The target was a bacterial MaoC-like domain-containing protein, with this sequence: MSLTAPVYLEDLALGMEFRSAEHALDEAQIVSFARQFDPQPFHLDAEAAKGTFFQGLAASGWHTAAITMRLLVDSLVFSQGIIGAGGQIDWPRATRPGDVLHVLSKIIDIQLSRSKADRGMVVVESHTLNQNNEVCQRLIAKLIAFRRPEV

The starting design was a 90-residue minibinder: SMNVTATLARLIRARKLDDSVLRDLEAARAHMEEHGASDELKAKQRDAIAAFHRYKASGGSDKGEVELKAAMYQVYKVLLDNPDLARRLN

Folding the sequences together gives this model.
Amino acid sequence: MSLTAPVYLEDLALGMEFRSAEHALDEAQIVSFARQFDPQPFHLDAEAAKGTFFQGLAASGWHTAAITMRLLVDSLVFSQGIIGAGGQIDWPRATRPGDVLHVLSKIIDIQLSRSKADRGMVVVESHTLNQNNEVCQRLIAKLIAFRRPEV
Amino acid sequence: SMNVTATLARLIRARKLDDSVLRDLEAARAHMEEHGASDELKAKQRDAIAAFHRYKASGGSDKGEVELKAAMYQVYKVLLDNPDLARRLN
């Protein structure tokens, strides 16, 4: 049984792991996102995509990041929400119609603050995995976590 | 009665890491020895107790606090990963 939500800074430990729900990705979602935010041929049209680097319709990497954020909201339930202070993102594998994505997250660093005693910096490594457990996105995020209020 | 899994979860979440934490860690160690805990679990429990002593020796440093909670989480993780063992101890 995992620790209960909401999660405060003192509830977190190095090596602690979190698993998200799943997100089923389809062609309509891929095209809809791309039309708004990344309107490149290989994200818009399956036929046009065949002659490209992706060799078929693929979601924008930023769409995979948005799905990841959606899944993190429900799996990393920090007391003040997910508040990012920076990070690194890689896309080692494209996501495609029919993929079912989930996120595995791990606390890889905790930096307590003497100058702001009510909070700390938590570094979380999140892997977005497809139905074959292949990594489609690596995210290392610096997140602000707050201590429980003093009574 | 002792529920070792619940004890570790509470200690990990503790705001104050005072001597009551050590008392609870030692009680859990004694319980594990009495009830035939695995070598892996007993080793992780000893690591957590050692981490508490380093935390106190540091004067309650930030690094010591992070390391102590990490060590306690490793005990907790062994119990989560081994439900039959947890049932024997809880």
């Amino acid at each position: 049984m995992s620790l209960t939500a909401p999660v405060y800074l003192e509830d977190l430990a190095l090596g602690m792991e979190f698993r998200s729900a799943e997100h089923a990705l389809d062609e309509a979602q891929i095209v809809s996102f791309a039309r708004q935010f990344d309107p490149q041929p290989f994200h818009l049209d399956a036929e046009a995509a065949k002659g490209t680097f992706f060799q078929g319709l693929a979601a924008s990497g930023w769409h995979t990041a948005a799905i990841t954020m959606r899944l993190l909201v429900d799996s990393l339930v920090f007391s003040q929400g997910i508040i990012g202070a920076g990070g690194q993102i890689d896309w080692p594998r494209a996501t495609r119609p029919g993929d079912v994505l989930h996120v595995l997250s791990k606390i890889i660093d905790i930096q307590l603050s003497r100058s702001k005693a009510d909070r700390g910096m938590v570094v979380v490594e999140s892997h977005t995995l497809n139905q074959n457990n292949e990594v489609c996105q690596r995210l290392i995020a610096k997140l602000i976590a707050f201590r429980r209020p003093e009574v | 009665s002792m529920n070792v899994t619940a004890t570790l979860a509470r200690l990990i979440r503790a705001r104050k890491l005072d001597d009551s934490v050590l008392r609870d860690l030692e009680a859990a160690r004694a319980h594990m020895e009495e009830h035939g805990a695995s070598d892996e679990l007993k080793a992780k429990q000893r690591d957590a107790i050692a981490a508490f002593h380093r935390y106190k020796a540091s004067g309650g440093s930030d690094k010591g606090e992070v390391e102590l909670k990490a060590a306690m989480y490793q005990v907790y993780k062994v119990l989560l990963d081994n439900p039959d063992l947890a049932r024997r101890l809880n």

The site on the target combined hydrophobic residues, including M1, L14, M16, I110 and L112, with the acidic E10, D11, E17 and E150 and the basic R114, R147 and R148. The binder met it with helix 1, the loop after it, and one face of helix 4. Every structure and binding effect here was computed, so however reasonable they look, none is a measurement.

We began in binder helix 4 with Y73H, which ranked far lower than the starting design. Tyrosine had packed against the target's A13, G15 and M16, whereas the histidine mutant could not be placed reliably. The smaller, more polar ring probably covered that patch poorly.

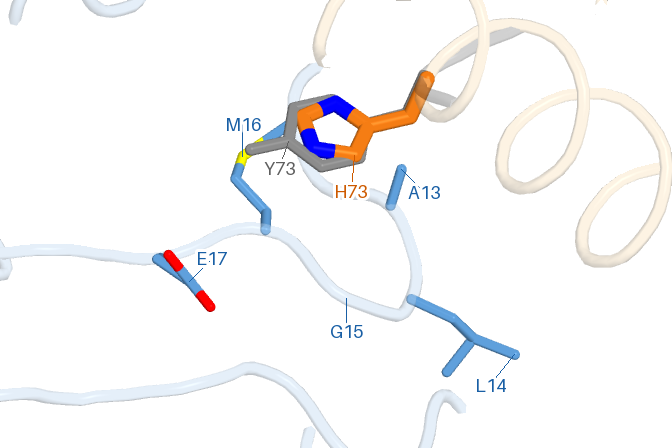
Y73H overlaid on the earlier pose near target A13, G15 and M16, with the old side chain gray, the new one orange and target residues blue. Each close-up shows one of several predicted models, with close polar atoms joined by dashes; the text follows the consensus of the predictions, so the two can differ.

With I12V, in helix 1, predicted binding was improved. Isoleucine had only grazed the target's E10 and D11; valine packed on its M1, while binder R15 lost a salt bridge to target E150. Removing one carbon may have let the helix settle differently. This became the best design so far.

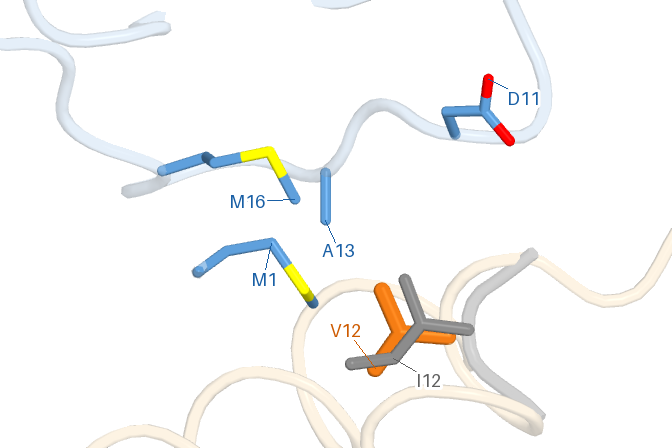
I12V near target M1 and D11.

Next door, R13Y was a far poorer predicted binder. Arginine had packed on the target's L3 and D11 and formed a salt bridge with D11, despite the like charge of target R148 nearby. Tyrosine could not supply that charge pairing, a likely reason why no dependable pose emerged.

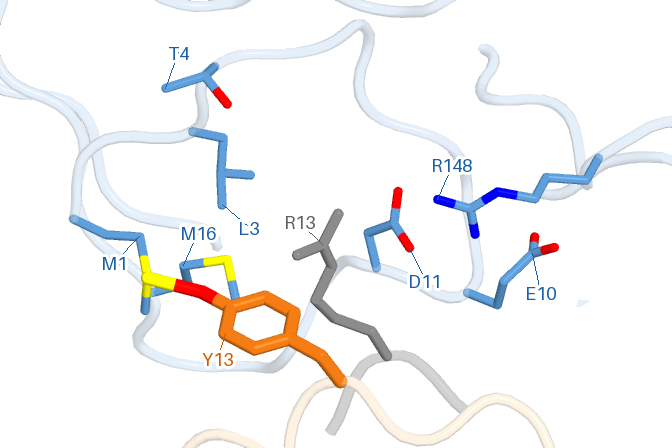
R13Y near target L3, D11 and R148.

A14P, in the binder's loop, came out far behind in the prediction. Alanine had merely brushed target E10, so lost contacts hardly explained why the binding mode became uncertain. Proline restricts the backbone and lacks an amide hydrogen, and it may have distorted the turn between the binder's two arginines.

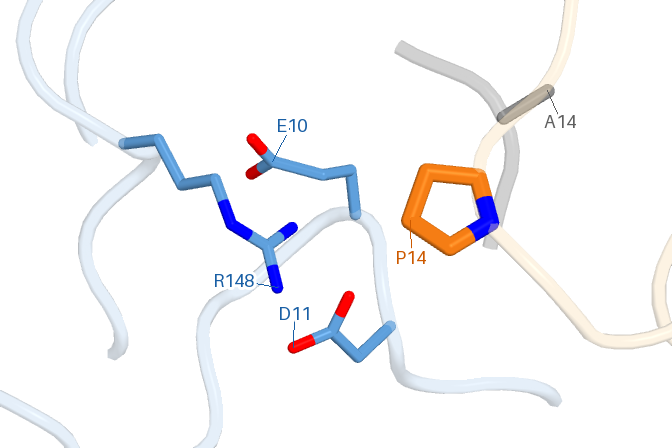
A14P near target E10 and D11.

Returning to helix 4, Y73S was predicted to weaken binding sharply. The tyrosine now lay against target M1 as well as A13, G15 and M16, and serine left no convincing complex. A hydroxyl without the ring was apparently not enough.

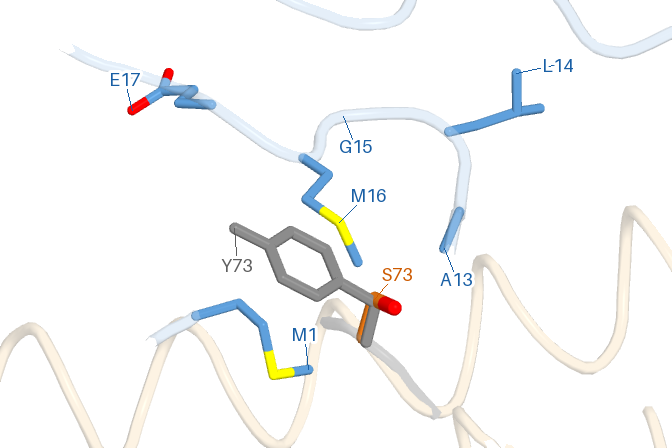
Y73S overlaid on the earlier pose near target M1, A13, G15 and M16.

The triple mutant D62M/V66M/K77R ranked much lower. Binder D62 had paired with target R114, V66 had nestled against L14, I110 and L112, and K77 had paired with E17. The mutant had no trustworthy pose. Losing the acid or crowding the valine's site could have been responsible, but the replacements could not be separated.

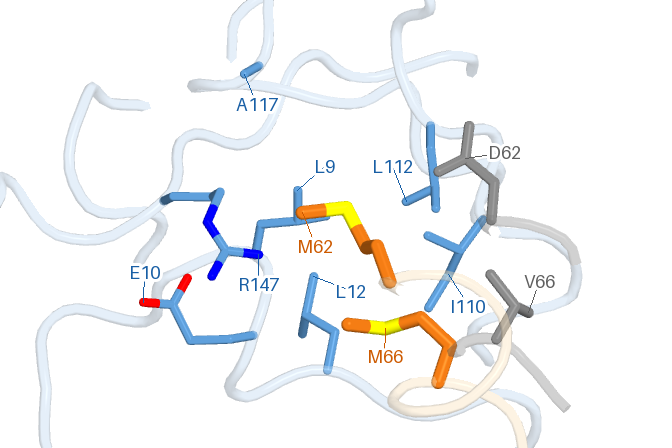
V66M and D62M near target I110, L112 and R147.

Predicted binding was reduced by R15Y. In the best design so far, this loop arginine packed against target R148; with tyrosine, the binder's placement was uncertain. A long, flexible cation may have been better suited to a spot flanked by the target's E10 and E150.

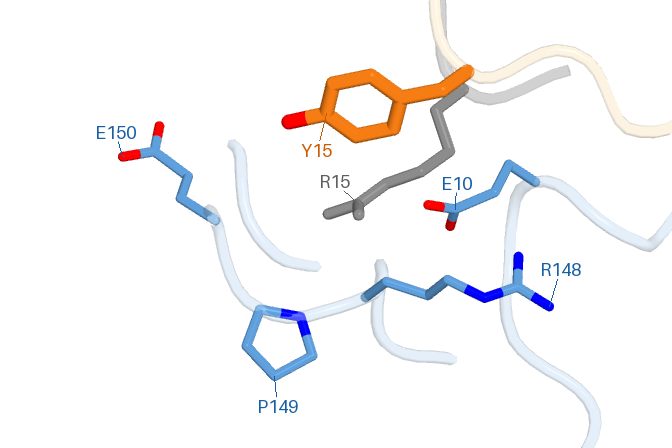
R15Y near target E10, R148 and E150.

Farther along helix 4, L80E came out ahead in the prediction. Leucine had made only glancing contact with target M1, while glutamate formed a hydrogen bond to its backbone. A polar partner seemed more useful here than an underused hydrophobic side chain. E80 joined V12 in the best design so far.

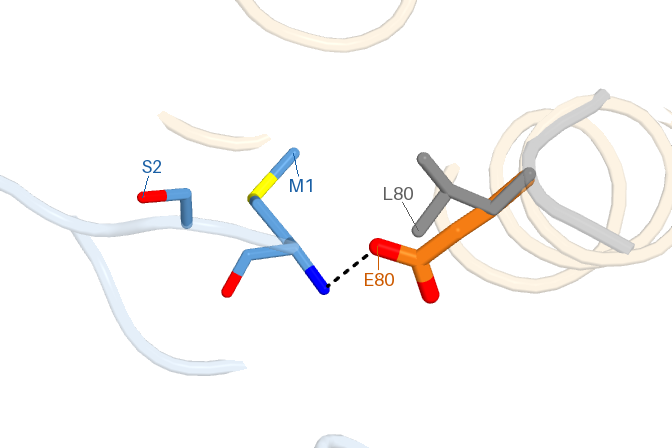
L80E near target M1 and S2.

For V12A/A14F/D62E, predicted binding was greatly reduced, and the docking became unreliable. Binder V12 had packed on target M1, A14 had skimmed E10, and D62 had touched L112 and paired with R114. Trimming the first, enlarging the second or lengthening the third might each have spoiled the fit.

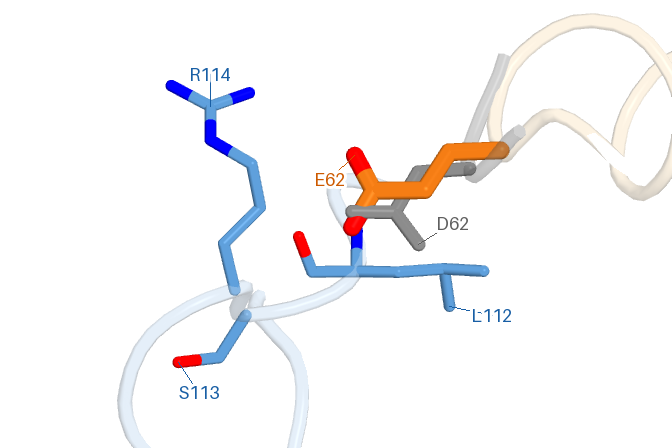
D62E near target L112 and R114.

A70Y left predicted binding essentially unchanged. Alanine and tyrosine both packed on target L14, so there seemed to be room for a ring but little to gain from it. The alanine stayed.

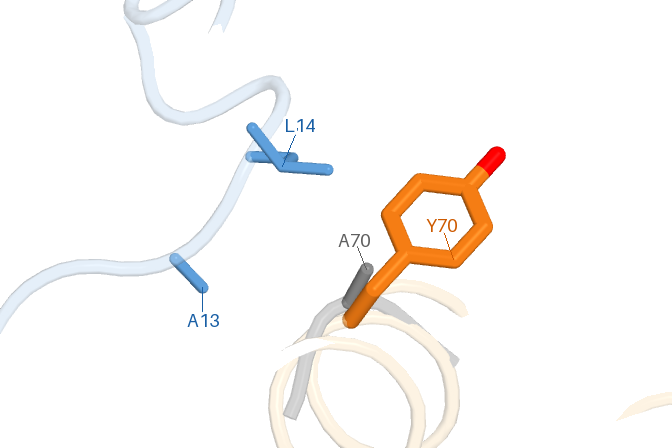
A70Y near target A13 and L14.

Y76H also ranked about level with the best design so far, and was not kept. Either ring rested on target M1, suggesting that this position was less demanding than binder position 73.

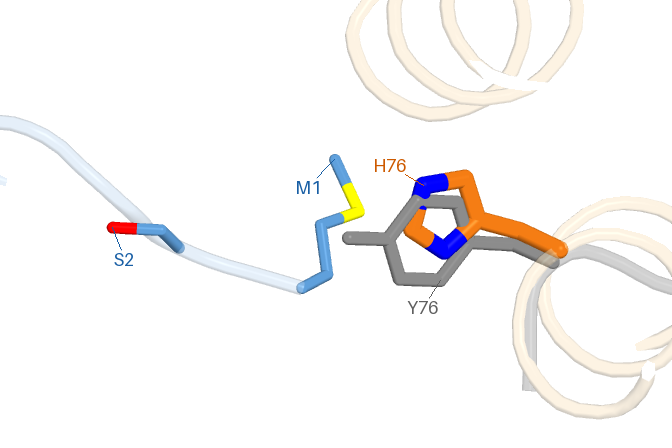
Y76H near target M1 and S2.

R13K was a poorer predicted binder. Lysine kept the positive charge, yet arginine's salt bridge to target D11 and its packing gave way to faint contacts with S2, L3, E10 and D11. Together with the tyrosine result, this suggested that the reach and shape of arginine mattered along with its charge.

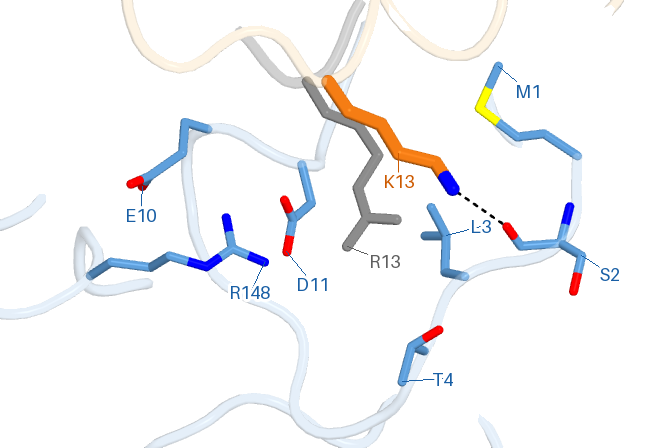
R13K near target L3, E10 and D11.

Then came R15M/K69E/K77E, which fell far behind in the prediction and had no well-defined pose. In the best design so far, binder R15 paired with target E10, packed on R148 and hydrogen-bonded to the R148 backbone. Binder K69 bonded to the backbone of target E10, and K77 lightly touched E17. Removing three positive charges and adding two negative ones beside these acids was plausibly repulsive.

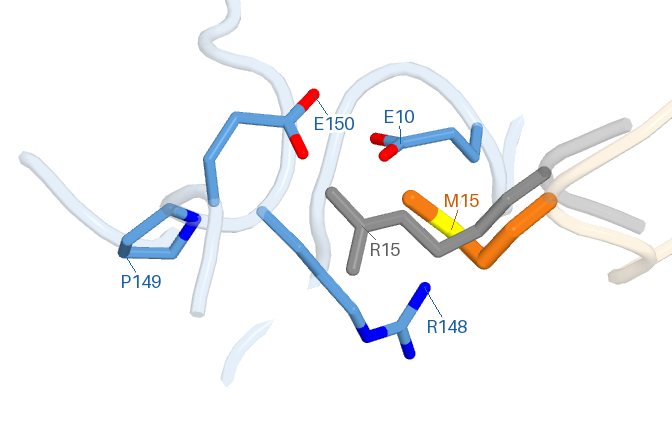
R15M overlaid on the earlier pose near target E10, R148 and E150.

R15K/V66L/K69A was predicted to weaken binding severely, again leaving the pose unresolved. Lysine might not have reproduced the arginine's network, leucine might have crowded the target's L14, I110 and L112, and alanine could not make K69's side-chain hydrogen bond. No single replacement could be blamed.

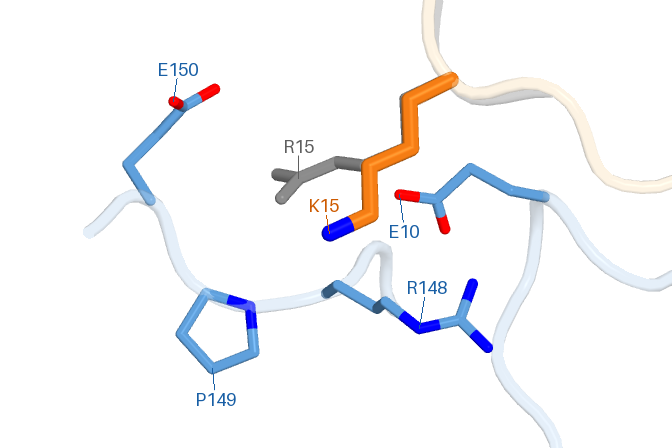
R15K overlaid on the earlier pose near target E10, R148 and E150.

A14Q/Y73F/E80R ranked lower. Glutamine found no lasting contact, while phenylalanine preserved the packing on target A13, G15 and M16. Binder R80 traded the hydrogen bond to target M1 for a salt bridge with E17. Elsewhere, binder Y76 picked up a bond to the M1 backbone and R15 stopped packing on target R148. These shifts did not identify one cause.

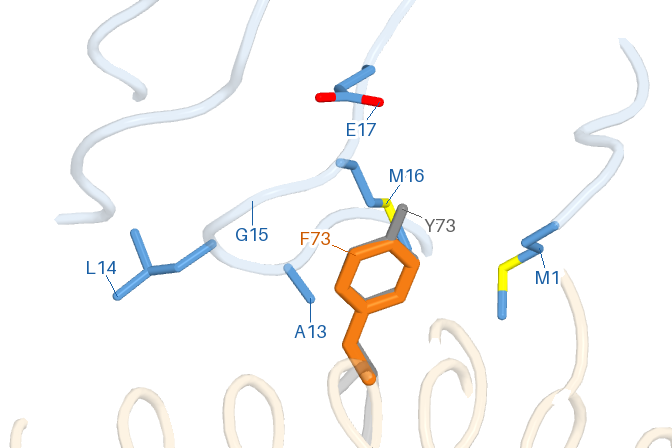
Y73F, from A14Q/Y73F/E80R, near target A13, G15 and M16.

A6E/E65Y/Y73F was predicted to strengthen binding, and all three replacements were kept. Binder position 6 made no stable target contact before or after. Y65 still packed on target L112 but gave up the salt bridge to R147, and binder V66 lost its contact with L112. F73 covered target M1 in addition to A13, G15 and M16. Broader hydrophobic packing may have helped, but Y73F had now appeared in both a gain and a loss, so the credit belonged to the combination.

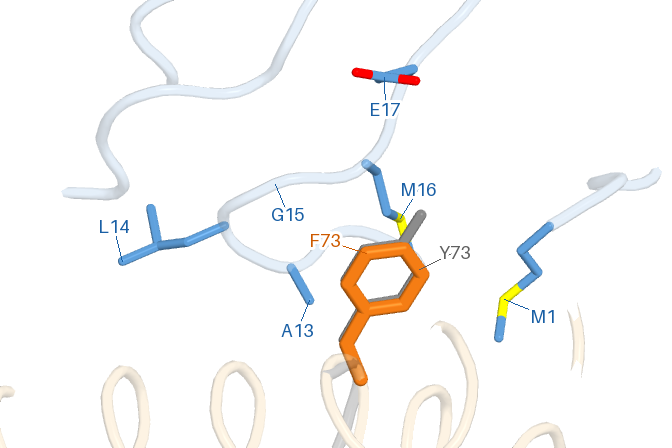
Y73F, from A6E/E65Y/Y73F, near target M1, A13, G15 and M16.

That mutant was the best overall. Carrying A6E/I12V/E65Y/Y73F/L80E, it ranked far higher than the start and had a confidently predicted interface: SMNVTETLARLVRARKLDDSVLRDLEAARAHMEEHGASDELKAKQRDAIAAFHRYKASGGSDKGYVELKAAMFQVYKVLEDNPDLARRLN

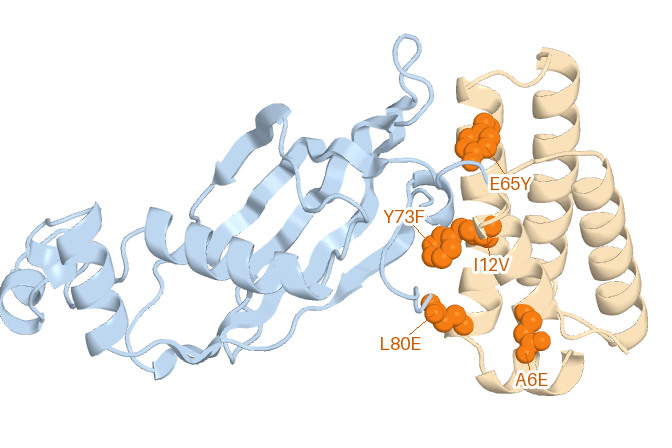
The final complex, with the target pale blue, the binder pale orange and side chains that differ from the start as orange spheres.

So what did this target want from a binder? The predictions favored a large, hydrophobic aromatic ring at binder position 73, tyrosine or phenylalanine, over the target's A13, G15 and M16. They favored arginine at 13, paired with target D11, and at 15, which in the final model packed on target R148, bonded to the P149 backbone and paired with E150. Around target M1, they favored valine at binder position 12 and a backbone-bonding glutamate at 80.

The rest of helix 4 completed the interface, with D62 and Y65 on target L112, V66 on L14 and I110, and K69 bonded to the E10 backbone. These four were changed only in combinations, so their individual needs remained less certain. Binder position 70 tolerated tyrosine, and 76 histidine. The predictions argued against small or polar residues at 73, proline at 14, replacing either arginine, and combinations that stripped positive charge from the face meeting the target's acids.